# Mutating a nanobody against a plant dynein light chain

Target, a dynein light chain from Mesangiospermae: MEEKDRRLARRPPLRRTRSASAPAPAIDELHLAAIAAGLNIRPRSADMAPAMQEKAFRFARRIVDSAGDRRPSPTQIALALKKEFDSSYGLAWHCVVGKSFGSFLTHSPGGFVYFSLDGLSLLLFKTEVRPVAAK

Starting nanobody: QVQLQESGGGLVQPGGSLRLSCAASGFTFSTYDMRWYRQAPGEEREFVAFIFRNGAIINYADSVKGRFTISRDNGKNTLYLQMNSLKPEDTAVYFCVAKLYGEPPSWGQGTQVTVSS

Predicted complex (target, then binder):
Amino acid sequence: MEEKDRRLARRPPLRRTRSASAPAPAIDELHLAAIAAGLNIRPRSADMAPAMQEKAFRFARRIVDSAGDRRPSPTQIALALKKEFDSSYGLAWHCVVGKSFGSFLTHSPGGFVYFSLDGLSLLLFKTEVRPVAAK
Amino acid sequence: QVQLQESGGGLVQPGGSLRLSCAASGFTFSTYDMRWYRQAPGEEREFVAFIFRNGAIINYADSVKGRFTISRDNGKNTLYLQMNSLKPEDTAVYFCVAKLYGEPPSWGQGTQVTVSS
Repeated sequence: MEEKDRRLARRPPLRRTRSASAPAPAIDELHLAAIAAGLNIRPRSADMAPAMQEKAFRFARRIVDSAGDRRPSPTQIALALKKEFDSSYGLAWHCVVGKSFGSFLTHSPGGFVYFSLDGLSLLLFKTEVRPVAAK
Repeated sequence: QVQLQESGGGLVQPGGSLRLSCAASGFTFSTYDMRWYRQAPGEEREFVAFIFRNGAIINYADSVKGRFTISRDNGKNTLYLQMNSLKPEDTAVYFCVAKLYGEPPSWGQGTQVTVSS
């Protein structure tokens, strides 16, 4: 009996009314799902604004398709995607790409997306960078 | 309109080095993937090197790996090919090629590289 965790998971959450201000999030989510479908991308999990997720999806598709007959390695994909997000949204982004992996991580709010593309899983997330003291 | 002008070709002895440049104008260089191709007399055009728009992905033909280095400077709208340890087989016209995803490629006019003693 996985006692207390299951009992807590079975409590109905206090149901926030669907935000009275949020018909736009539902429209943005439908738009994002259509974009992902058109790119043959399966969204898995996210804490990220829909426009940023769209950029991640479109850029990942471009990375894979632009290499022609030489499919890029998972490391090359990860570097390309991280580099684009560092440039667009500031440091520090991290990207993991592979066919199969487990992960557990802490990320900055709004800085996490996990999705699949062509049999690869892509995990893109942001952390806060603290400068190391210099001499 | 995409404009590409190669330079830096010339005559060099075997084992020597050359650096090719390709000046780009008339388009947003930083959104394009870039390639070098070459064509020897009587041969078809041959892939040499590829660099992704943000520089993160680089590929080479097997015949040039370890001797040639592709690079780009998006601030100067310029593509480079550093060619070291040149061999007579590297003699060709070298072309700069610009590719926007979903569009046909654009080709430069080429620069001659001749490797001969």

The target site combined helical residues (F59, R61, R62, I63, D65, S66, Q76, L79, A80, K83, E84) with loop residues (A67, G68, R70, P72). Numbering is sequential along each chain and follows no antibody scheme.

All structures and effects on binding were computed, not measured. Each variant was compared with the template, the best design up to that point.

## G55D

G55D in CDR2 increased predicted affinity and became the template. Glycine had only grazed target K83, whereas aspartate formed a salt bridge with it. That pairing probably outweighed the lost contact between binder I57 and target A80.

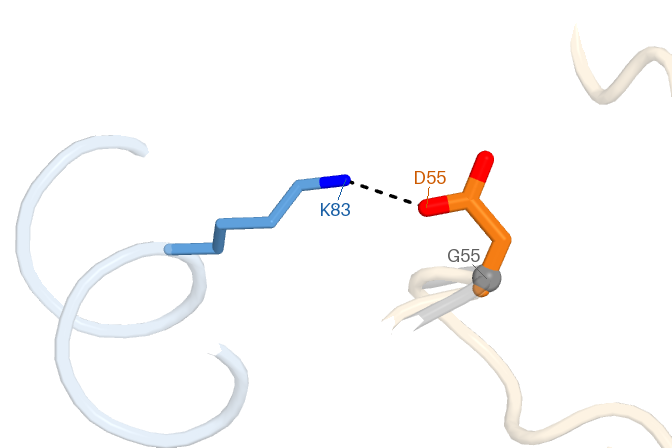
G55D near target K83, with the old side chain gray, the new one orange and target residues blue. These views use one predicted model apiece and draw its polar contacts as dashes; the description keeps to bonds found in a majority of the models.

## P105Y

P105Y in CDR3 left predicted binding about the same and was not kept. Neither side chain touched the target steadily, which may explain the tolerance, although binder F52 lost contact with target R62.

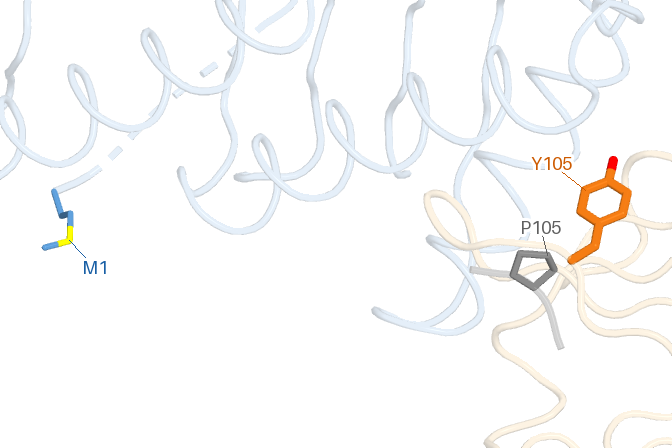
P105Y with target M1.

## R53E

The calculation favored R53E in CDR2, making it the template. Arginine had paired with target E84 but lay close to the positive target R62. Glutamate stayed against target F59 and formed a salt bridge with R62. Replacing repulsion with attraction apparently compensated for the bonds that binder T31 and D33 lost to R62.

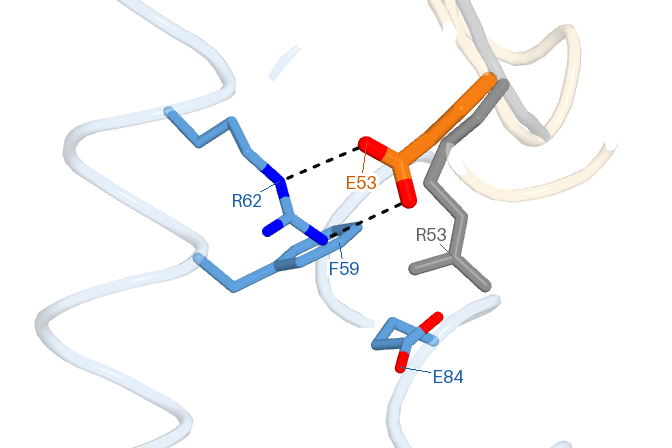
R53E with target F59, R62 and E84.

## N54E/I57T/I58Y

Computed binding went down sharply with N54E/I57T/I58Y, and the template stood. Binder N54 had hydrogen-bonded to target A80 and K83, while I57 rested against target P72, Q76 and A80, and I58 only brushed Q76. The variant could not be placed reliably, and no single mutation could be blamed.

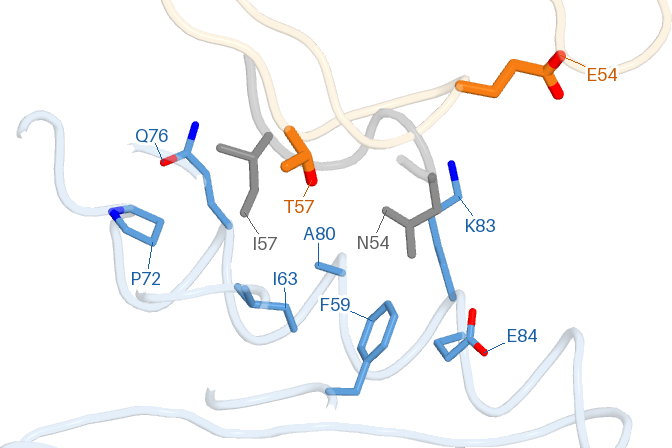
I57T and N54E overlaid on the template's pose, near target P72, Q76, A80 and K83.

## Y101M

Y101M in CDR3 reduced predicted binding and was dropped. Methionine preserved the packing against target R62 and D65 but not tyrosine's hydrogen bond to D65, suggesting that this polar contact mattered. Binder D33 also lost its hydrogen bond to target S66.

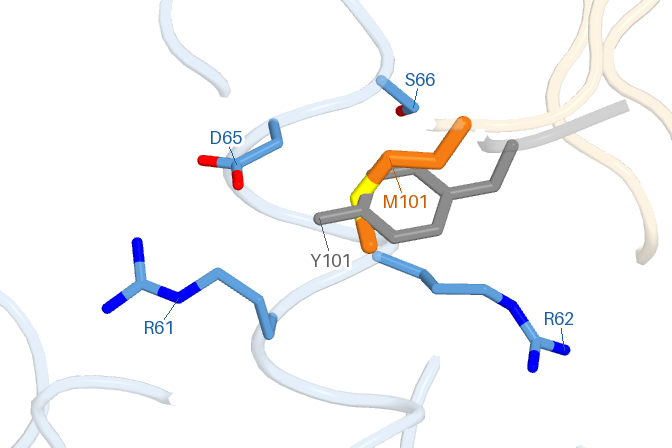
Y101M with target R61, R62, D65 and S66.

## R35L/E53L/A56F

R35L/E53L/A56F was strongly disfavored by the calculation and discarded. No dependable binding geometry emerged. The leucines could not reproduce the hydrogen bond from binder R35 to the target S66 backbone or the salt bridge from E53 to target R62. Phenylalanine may also have crowded target L79 and A80.

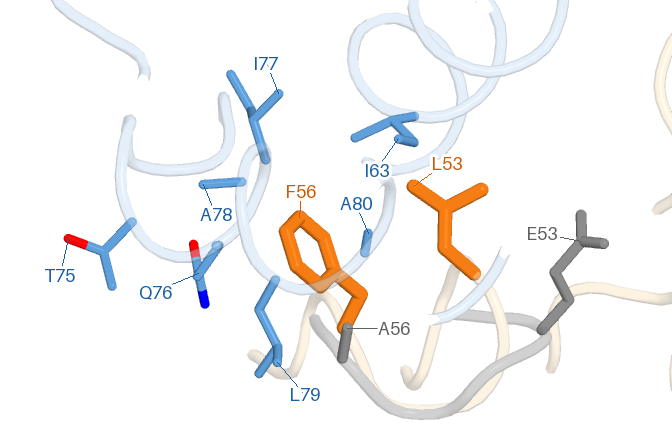
E53L and A56F overlaid on the template's pose, with target I63, Q76, L79 and A80.

## N54L/A56I/N59W

Predicted affinity decreased greatly with N54L/A56I/N59W, so the template remained. Leucine removed the polar side chain of binder N54, isoleucine added bulk beside target L79 and A80, and tryptophan replaced an asparagine lying against target R70. Without a trustworthy model of the complex, each remained only a possible cause.

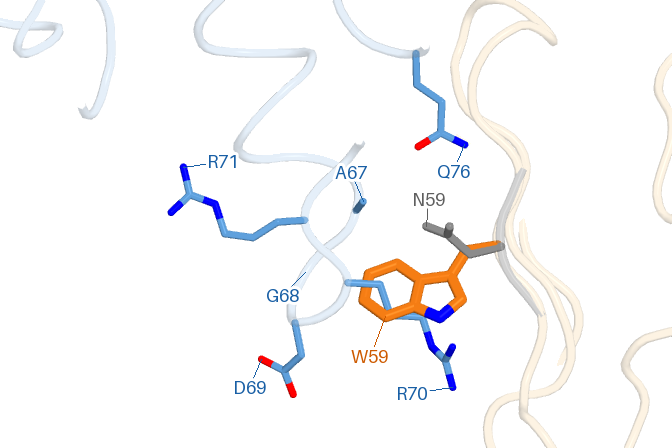
N59W overlaid on the template's pose, near target A67, G68, R70 and Q76.

## F50M

F50M in CDR2 greatly reduced predicted binding and was not kept. The ring had rested against target S66 and A67, which methionine scarcely reached, and binder I57 lost contact with target A80. A flat, rigid ring probably filled this space better than a flexible chain.

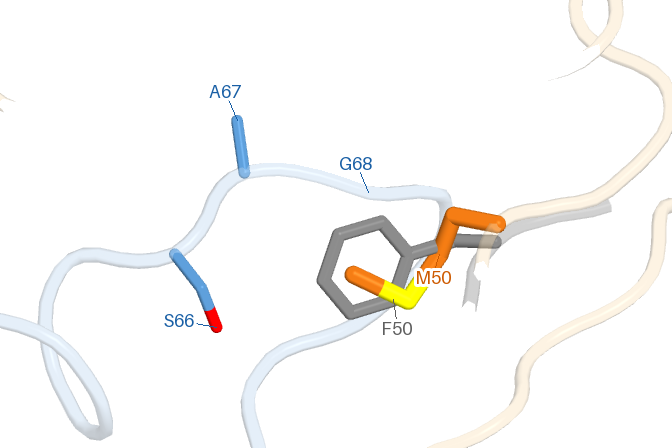
F50M with target S66, A67 and G68.

## D33N

With D33N in CDR1, computed binding held about level and the template stayed. Asparagine retained the hydrogen bond to target S66, suggesting that a negative charge was dispensable here. Binder I57 lost contact with target A80 at little apparent cost.

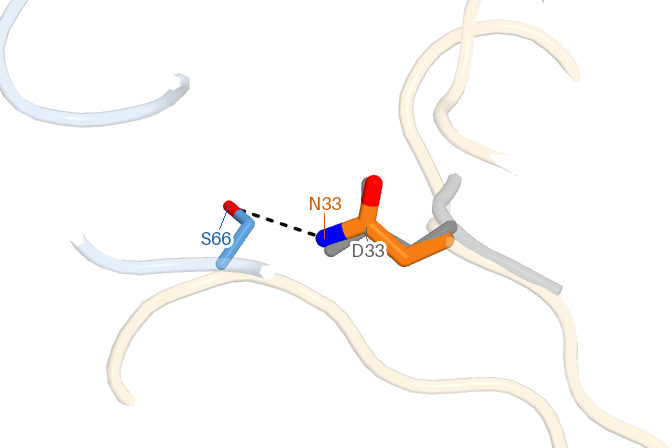
D33N with target S66.

## E53M/A56P/Y101P

The calculation strongly disfavored E53M/A56P/Y101P, which was dropped. All three residues still touched the target, but the salt bridge from position 53 to target R62 and the hydrogen bond from 101 to target D65 disappeared. Binder N54 lost its hydrogen bonds and F52 left target A80, perhaps because proline constrained CDR2. Renewed bonds from binder T31 and D33 to target R62 did not compensate.

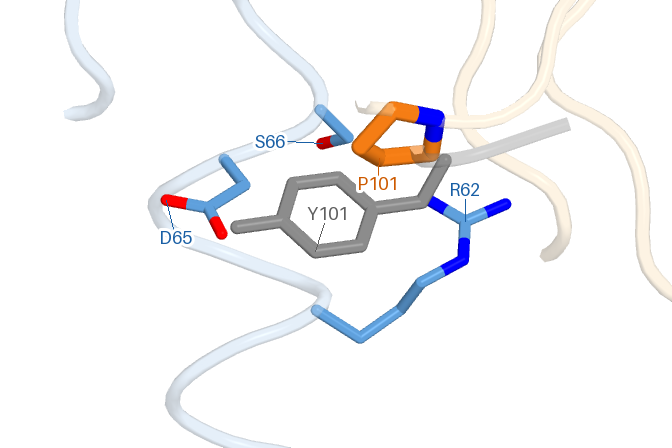
Y101P with target R62, D65 and S66.

## T31R/M34F/L100R

Computed binding went up with T31R/M34F/L100R, which became the template. In CDR1, T31 had made no lasting contact, whereas R31 formed a salt bridge with target E84 despite lying near target R62. Positions 34 and 100 had no steady target contact before or after.

Binder E53 gained packing against target R62, while binder F50, D55 and I57 lost interactions with target S66, K83 and P72, respectively. The new salt bridge was a plausible contributor, but no mutation was tested alone.

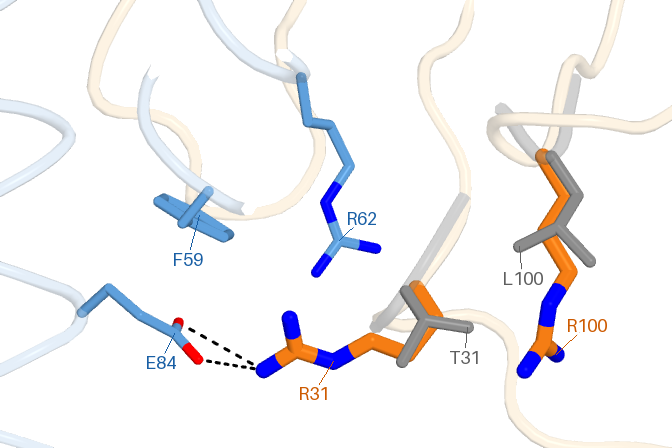
T31R and L100R with target F59, R62 and E84.

## A56V

A56V in CDR2 caused a large decrease in predicted affinity and was discarded. Valine touched target L79 and A80 just as alanine had. Binder E53 lost packing against target R62, but binder F50, F52 and D55 regained contacts. These shifts did not explain the result; the branched side chain may have fitted poorly against the helix.

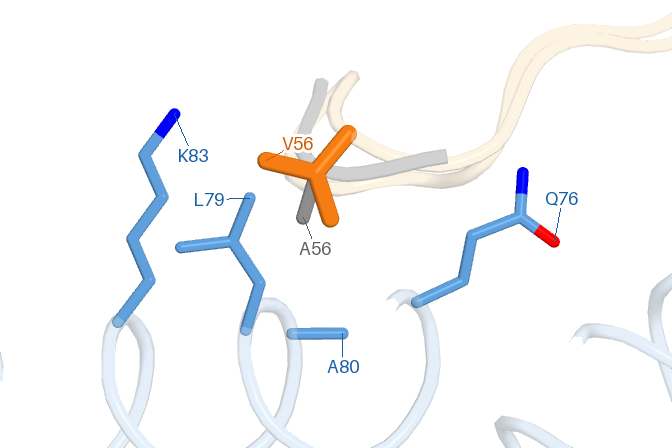
A56V with target Q76, L79, A80 and K83.

## F52W

Predicted binding was much reduced by F52W in CDR2, and the template stood. Tryptophan kept the contacts with target F59, I63 and S66 but exchanged A80 for R62. Binder R31 lost its salt bridge and E53 its packing, although D55 paired with target K83 again. The larger ring probably disturbed its neighbors.

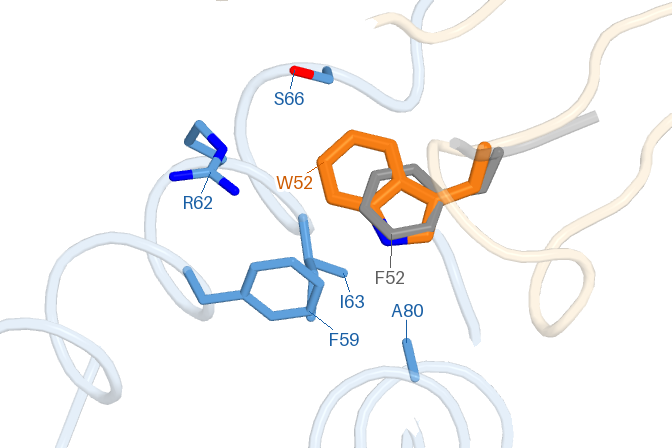
F52W with target F59, R62, I63, S66 and A80.

## D33R

D33R lowered computed binding and was not kept. Arginine still hydrogen-bonded to target S66 but, unlike aspartate or asparagine, brought a positive charge near target R62, making repulsion a likely cause. Among other shifts, binder R31 lost its salt bridge with target E84, while binder D55 regained one with target K83.

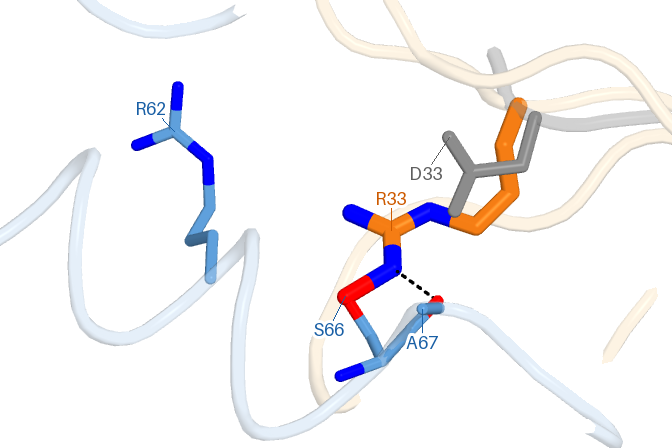
D33R with target R62, S66 and A67.

## I58Q

Predicted affinity was essentially unchanged by I58Q in CDR2, so the template remained. Both side chains only skimmed target Q76, consistent with a peripheral position.

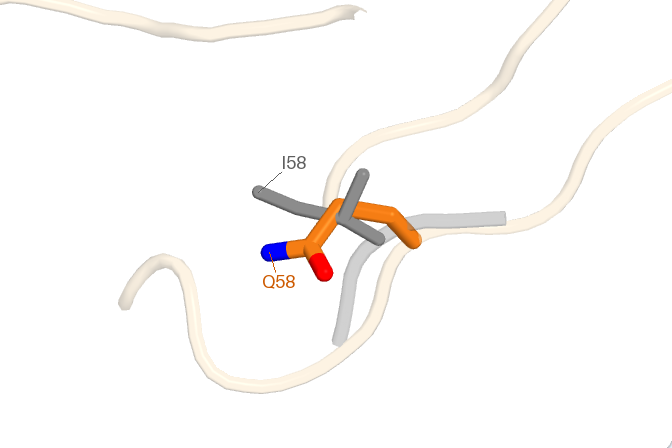
I58Q, with no target residue close enough to be drawn.

## R31T/F34M/F52D

Computed binding went far down with R31T/F34M/F52D, which was discarded. The complex could not be modelled with confidence. The first two mutations restored previously tolerated residues, giving up the salt bridge to target E84. F52D was the likeliest cause, though not isolated, because it replaced a ring among the nonpolar target F59, I63 and A80 with a charge.

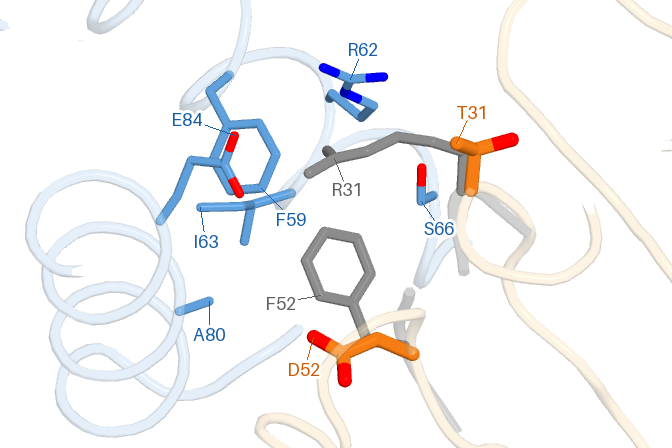
F52D and R31T overlaid on the template's pose, with target F59, I63, A80 and E84.

## A56E

A56E was heavily disfavored by the calculation and dropped. Alanine had sat against target L79 and A80, whereas the variant had no reliable placement. Glutamate was probably too large and too polar for that surface.

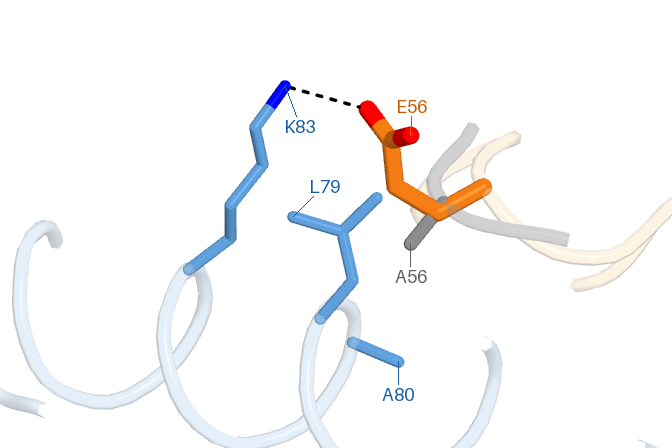
A56E overlaid on the template's pose, with target L79, A80 and K83.

## The resulting design

The best design carried T31R/M34F/R53E/G55D/L100R. Its predicted binding was greatly improved over the start, and its interface was modelled with confidence.

Final sequence: QVQLQESGGGLVQPGGSLRLSCAASGFTFSRYDFRWYRQAPGEEREFVAFIFENDAIINYADSVKGRFTISRDNGKNTLYLQMNSLKPEDTAVYFCVAKRYGEPPSWGQGTQVTVSS

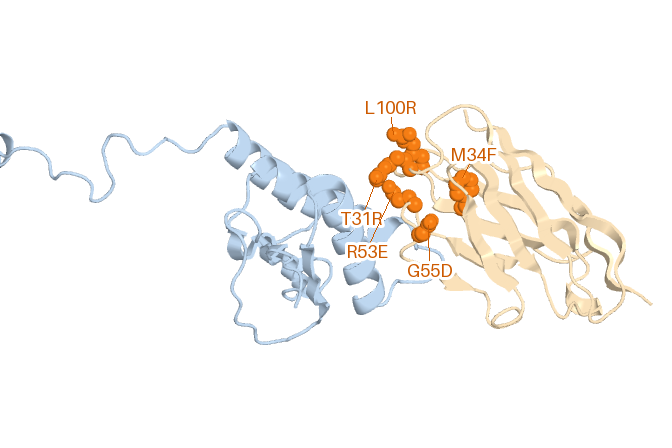
The final complex, with the target pale blue, the binder pale orange and side chains that differ from the start as orange spheres.

## What this target wants from a binder

The predictions favored a closely fitted CDR2: phenylalanine at 52 against target F59, I63, S66 and A80, phenylalanine at 50, and a small alanine at 56 against target L79 and A80. Binder R35, N54, I57 and N59 also made contacts but were only mutated in groups.

Around this core, the predictions favored complementary polar groups: glutamate at 53 for target R62, tyrosine at 101 for target D65, and aspartate or asparagine at 33 for target S66. Arginine at 31 may have helped through target E84. Aspartate at 55 was favored when introduced, although its salt bridge to target K83 was absent from the final model.

The calculations argued against positive charge at binder 33 or 53, methionine at 50 or 101, and added bulk at 52 or 56.